The target is a DUF1902 domain-containing protein from Methylobacterium.

Target sequence: MLKFQLRILHRRTTNGGMDTHSEWLTVRTTTEAVAQAEERISQVLAGQAGIGMLSDERDTLIWSVRHDLPKPTDLG

Starting binder sequence: SNSSSEQAVIYMVRLKREVPLPSLRRALSGFPVEVFDVDLDGEPWLLVVAERPLSESEKREIRRKVDRFLEENQ

Folding the sequences together gives this model.
């Protein structure tokens, strides 16, 4: 099993601050880590804009995503 | 080299001390990036996040500018 750290940064709508969330993922493959990370990012952000980051045990960033900001246009 | 050109975070480093973000933002003003000084697990980090997919040339130039900035400020 492989271990990855998922970090999620998101903007709070009520006070303009930035919240961070961190959890570990234990999976068989990097592909599974990305899939779980995408699901968790959607759950944590709950429609808010944010940034997801996935790092290995040595803090090497292996994958990241910008969850779309709530812009006037929904088209990326 | 990962061919996933959709990587959003193009630079991520733990900081040893605070850095003048306005200066870095000015140095990067020609690129479609956002710069964050964020606390991750109690440690200060610098992140540079792409606003759109970037070419390898753009990423290389941005990383070089950030490297130089950090050398001057840490």
């Amino acid at each position: 099993m492989l271990k990855f750290q998922l970090r999620i940064l998101h903007r709070r709508t009520t006070n303009g601050g930035m919240d961070t969330h961190s959890e570990w993922l234990t999976v068989r493959t990097t592909t599974e880590a990305v899939a779980q990370a995408e699901e968790r990012i959607s759950q944590v952000l709950a429609g808010q804009a944010g940034i997801g980051m996935l790092s290995d045990e040595r803090d090497t960033l292996i994958w990241s995503v910008r969850h779309d900001l709530p812009k006037p246009t929904d088209l990326g | 080299s990962n061919s996933s050109s959709e990587q959003a975070v193009i630079y991520m480093v733990r900081l040893k001390r605070e850095v003048p973000l306005p200066s870095l933002r000015r140095a990067l003003s020609g690129f479609p990036v956002e710069v964050f000084d964020v606390d991750l697990d109690g440690e200060p980090w610098l992140l540079v996040v792409a606003e759109r997919p970037l070419s390898e040339s753009e990423k290389r130039e941005i990383r070089r500018k950030v490297d130089r900035f950090l050398e001057e400020n840490q």

Every structure and binding outcome here is computed rather than measured.

## Candidate 1

Q: Binder Gln7 hydrogen-bonds to target Ile62's backbone and rests against Trp63; binder Arg25 makes no lasting contact. What's the binding outcome of Q7N with R25E?

A: A predicted improvement, making this the incumbent. Binder Asn7, Ser5 and Ser3 form backbone hydrogen bonds with target Ser64, Arg66 and Asp68, respectively. This strand pairing probably explains the gain, though neither mutation is tested alone.

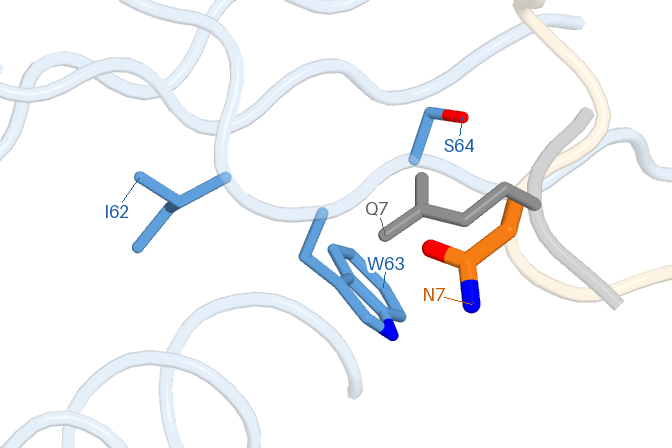
Q7N, with the old side chain gray, the new one orange, and target Ile62, Trp63 and Ser64 blue. In every panel, a dashed line is a polar contact in that particular model; only those that persist from model to model count as bonds in the text.

## Candidate 2

Q: Binder Ser5 and Asn7 pair with the backbones of target Arg66 and Ser64. Would S5E with N7E help or hurt the interaction?

A: Hurt, the prediction says. Both glutamates only graze target Ser64, and the pairing is lost as far as target Asp68. Flanking binder Glu6 with more negative charge may unsettle the strand.

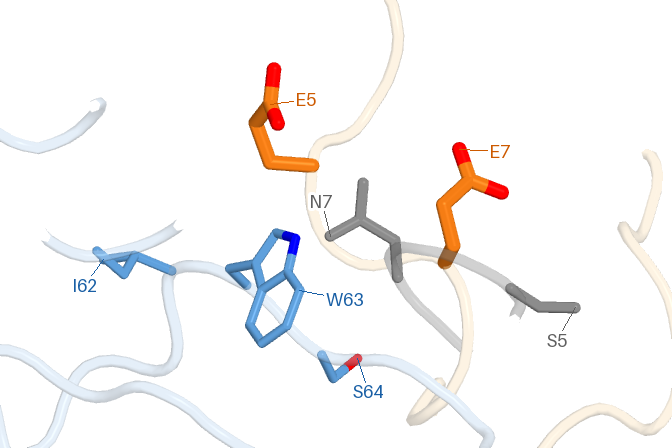
S5E and N7E near target Ile62, Trp63 and Ser64, with the old binder overlaid on the new pose.

## Candidate 3

Q: Binder Glu6 lies near like-charged target Glu38, while binder Glu34 salt-bridges target Arg11 and Arg66. If the incumbent acquires E6D and E34M, which direction would binding move?

A: Sharply downward, as modelled. Binder Asp6 brushes target Ser64, and binder Met34 has no steady partner. Losing the salt bridges is the likely cause, though shortening residue 6 may contribute.

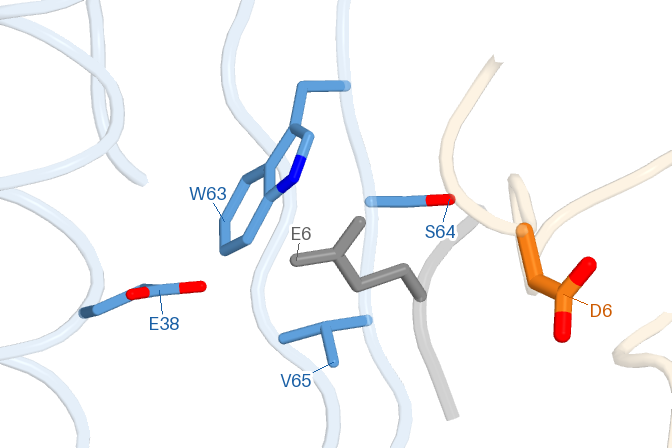
E6D beside target Glu38, Trp63, Ser64 and Val65.

## Candidate 4

Q: Binder Ser4 leans on target His67, and binder Ala8's backbone bonds to target Ser64. Does S4A with A8G strengthen the binder's hold?

A: No, predicted binding gets much weaker. Both new residues merely skim the target, and the backbone bond to target Asp68 disappears. Glycine's flexibility may loosen the paired segment.

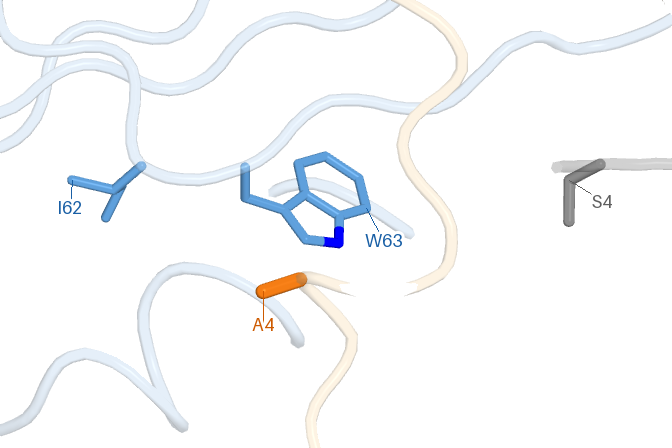
S4A near target Ile62 and Trp63, with the old binder overlaid on the new pose.

## Candidate 5

Q: On the binder's strands, Met12 lies against target Met53 and Leu61, and Trp45 grazes target Asp59. What's the binding outcome of M12Q with W45R?

A: A computed improvement, and both mutations join the incumbent. Binder Gln12 makes little contact, but binder Arg45 and Arg14 now salt-bridge target Asp59. Those attractions plausibly outweigh the lost packing and Arg45's proximity to target Arg7.

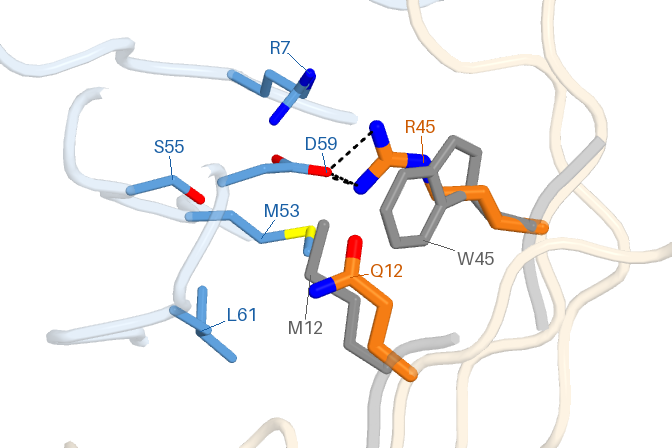
M12Q and W45R among target Arg7, Met53, Asp59 and Leu61.

## Candidate 6

Q: Binder Ser5 pairs with target Arg66's backbone; binder Ser57, in a helix, has no stable contact. Would S5V with S57E help or hurt?

A: Help, by prediction, so both carry forward. Binder Val5 keeps the pairing, and Glu57 remains unengaged. Binder Glu6 and Asn7 gain hydrogen bonds to target Trp63 and Ser64. Valine's preference for strands may steady this segment, though its effect is not isolated.

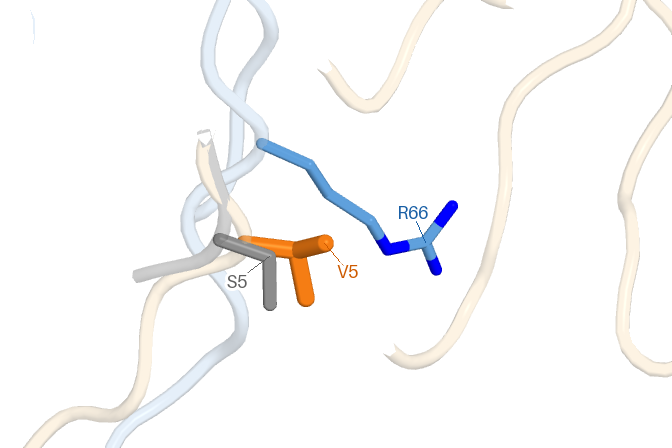
S5V opposite target Arg66.

## Candidate 7

Q: Binder Arg45 salt-bridges target Asp59, and binder Leu47 touches target Met53. With R45Y and L47F, which way would binding move?

A: Steeply downward in the prediction. Binder Tyr45 hydrogen-bonds to target Asp59 without pairing charges. Binder Phe47 reaches target Leu9 and Met53, which lose contact with binder Val38 and Leu40, respectively. Lost charge and crowding could both matter.

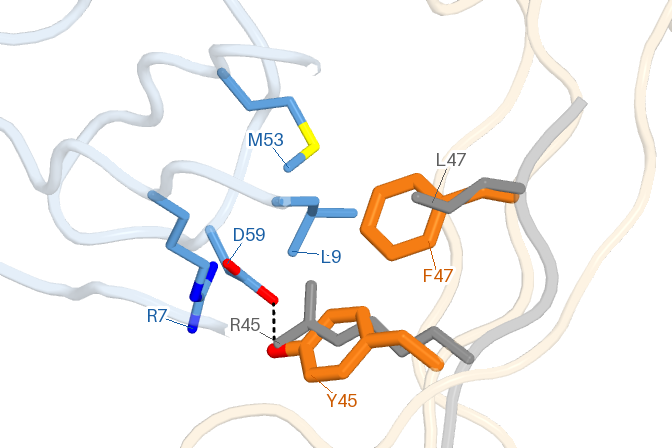
R45Y and L47F with target Arg7, Leu9, Met53 and Asp59.

## Candidate 8

Q: Binder Ser1 brushes target Pro70 and Lys71. Asp41, in a binder loop, hydrogen-bonds to target Gln5 and salt-bridges target Arg7. Does S1V with D41N strengthen binding?

A: No, modelled binding weakens. Binder Val1 has no steady contact, and Asn41 offers only a hydrogen bond to target Arg7. A neutral amide probably suits that arginine less than a carboxylate does.

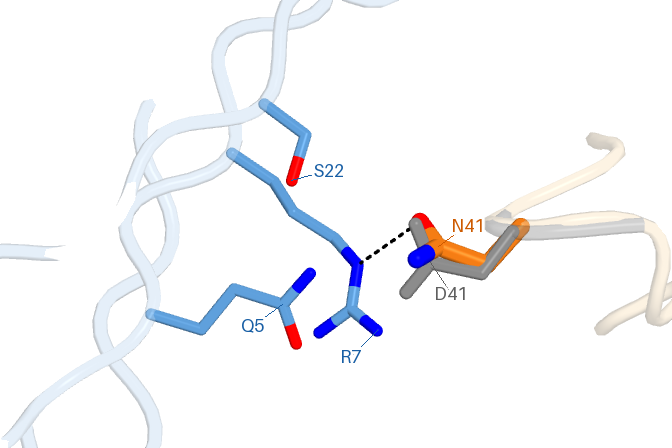
D41N near target Gln5, Arg7 and Ser22.

## Candidate 9

Q: Binder Arg14 salt-bridges target Asp59, and binder Val49 sits against target Ile51 and Arg66. What's the outcome of R14Q with V49M?

A: A large reduction in predicted binding. Binder Gln14 loses the bridge, while Met49 keeps valine's partners. The missing charge is the clearest suspect, although methionine may also fit less well.

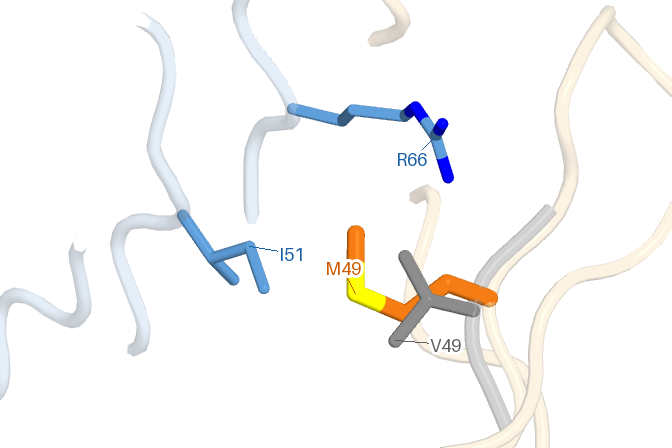
V49M beside target Ile51 and Arg66.

## Candidate 10

Q: Binder Ser3 pairs with target Asp68's backbone, and binder Glu6 hydrogen-bonds to target Trp63 near target Glu38. Would S3Y with E6L help or hurt?

A: Neither, really, as computed, so the incumbent stays. Binder Tyr3 retains the backbone bond, and Leu6 rests on target Trp63. Relief from charge repulsion may offset the lost hydrogen bond.

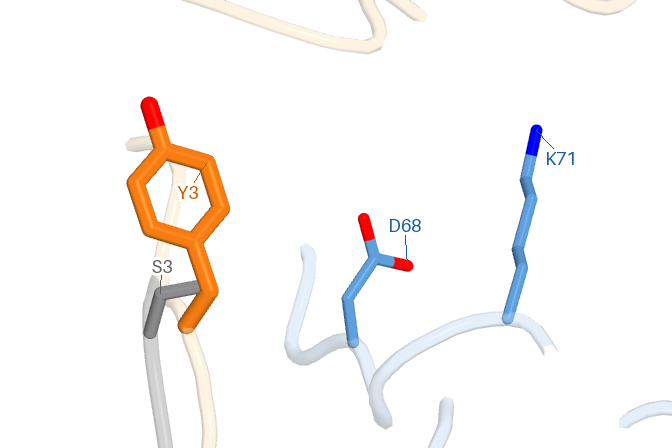
S3Y near target Asp68 and Lys71.

## Candidate 11

Q: Binder Ser1 skims target Pro70 and Lys71, while binder Val38 nestles against target Leu9 and Met18. If the incumbent takes S1R and V38A, where would binding go?

A: Downward, by prediction. Binder Arg1 finds no lasting partner, and Ala38 keeps target Met18 but loses Leu9. Alanine seems too short to span this hydrophobic patch.

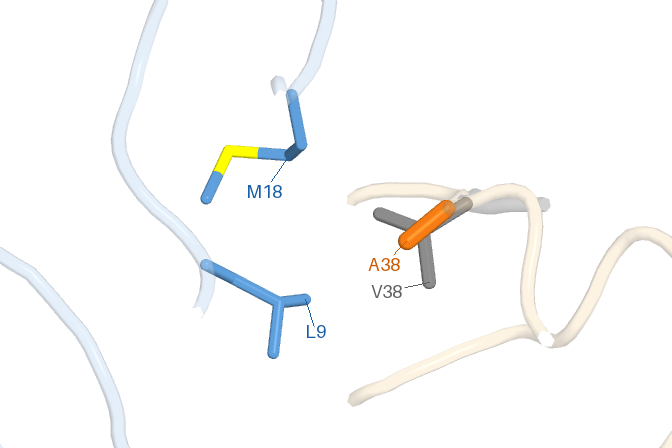
V38A facing target Leu9 and Met18.

## Candidate 12

Q: Binder Ala8 bonds through its backbone to target Ser64 and touches target Arg66; binder Arg45 salt-bridges target Asp59. Does A8L with R45F tighten the hold?

A: No, expected binding is far weaker. Binder Leu8 still touches target Arg66 but loses the backbone bond, and binder Phe45 scarcely reaches target Asp59. Either lost polar interaction could be responsible.

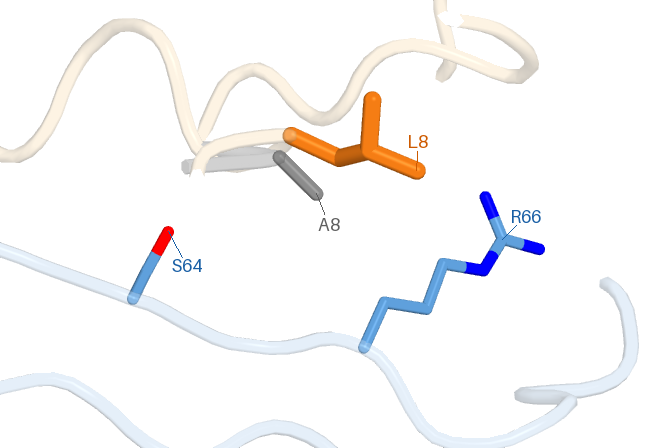
A8L beside target Ser64 and Arg66.

## Candidate 13

Q: Binder Ala8 again starts against target Ser64 and Arg66, and binder Arg45 against target Asp59. What's the binding outcome of A8D with R45W?

A: A large predicted reduction. Binder Asp8 adds hydrogen bonds locally, but binder residues 2 to 4 lose their contacts, and Trp45 has no steady partner. A frayed terminus and the missing salt bridge probably outweigh the additions.

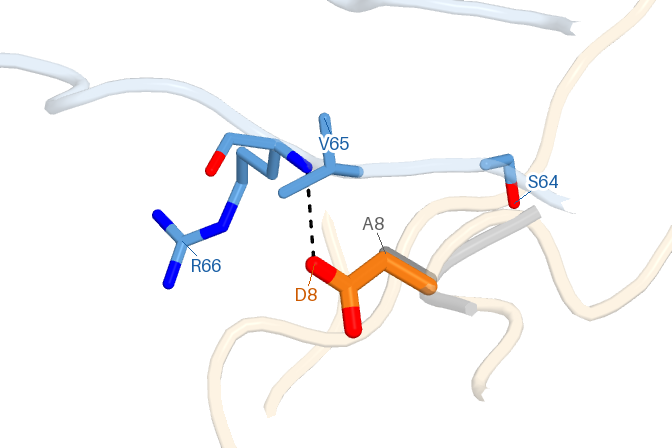
A8D with target Ser64, Val65 and Arg66.

## Candidate 14

Q: Binder Ser1 grazes target Pro70 and Lys71, and binder Ala8 meets target Ser64 and Arg66. Would S1A with A8F help or hurt?

A: Hurt badly, as modelled. Binder Phe8 keeps alanine's contacts, but the binder's first four residues disengage from target His67, Asp68, Pro70 and Lys71. The bulky ring may shift the adjoining strand.

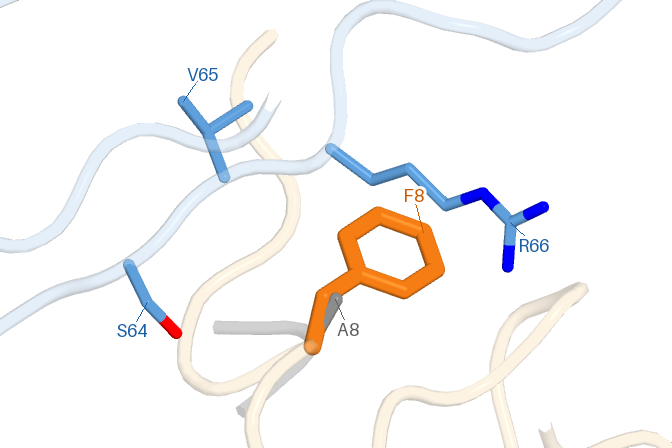
A8F near target Ser64, Val65 and Arg66.

## Candidate 15

Q: Binder Gln12 lightly contacts target Met53 and Leu61, and binder Arg14 salt-bridges target Asp59. Given Q12R and R14K, which direction would binding move?

A: Probably nowhere; the prediction stays flat and the incumbent remains. Binder Lys14 hardly reaches target Asp59, but binder Arg12 takes over the salt bridge, which may compensate.

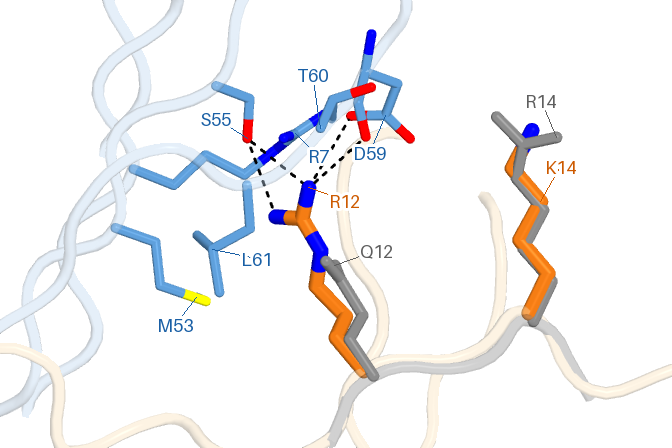
Q12R and R14K among target Arg7, Ser55, Asp59 and Leu61.

## Candidate 16

Q: Binder Asn2 rests on target Pro70, and binder Asp41 engages target Gln5 and Arg7. Does N2L with D41Y strengthen binding?

A: No, computed binding gets weaker. Binder Leu2 still touches target Pro70, while binder Tyr41 trades its polar partners for contact with target Ser22. As with D41N, losing the carboxylate is the likely cost.

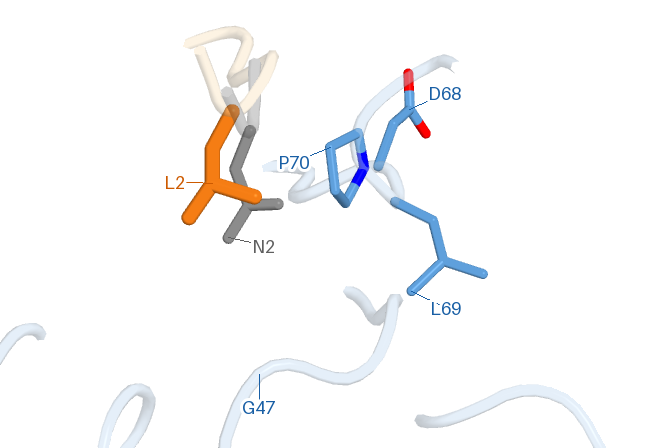
N2L near target Asp68, Leu69 and Pro70.

## What the target wants

The best design is candidate 6, which carries S5V, Q7N, M12Q, R25E, W45R and S57E. It has a confidently modelled interface and is predicted to bind far better than the start.

Final sequence: SNSSVENAVIYQVRLKREVPLPSLERALSGFPVEVFDVDLDGEPRLLVVAERPLSEEEKREIRRKVDRFLEENQ

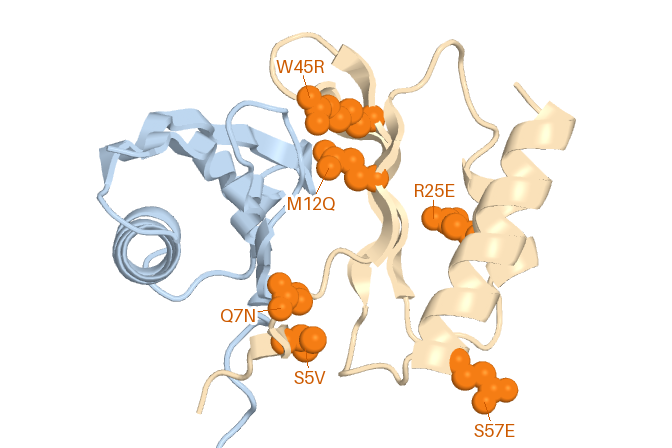
The final complex, with the target pale blue, the binder pale orange and the mutated side chains as orange spheres.

The predictions favor an extended binder segment at positions 3 to 9 that hydrogen-bonds along target Ser64 to Asp68, with strand-forming Val5, short polar Asn7 and small Ala8. They also favor complementary charges: binder Glu34 for target Arg11 and Arg66, binder Asp41 for target Arg7, and binder Arg14 and Arg45 for target Asp59. Hydrophobic binder Val9, Phe36, Val38, Leu40, Leu47 and Val49 cover target Leu9, Met18, Ile51, Met53 and Leu61.

Because the mutations come in pairs, individual preferences remain inferences. The predictions argue against removing salt bridges without replacement, placing glutamates at both binder positions 5 and 7, or putting glycine, aspartate or bulky residues at 8. Aromatics at 45, a smaller side chain at 38 and larger ones at 47 or 49 also appear in designs expected to bind less well.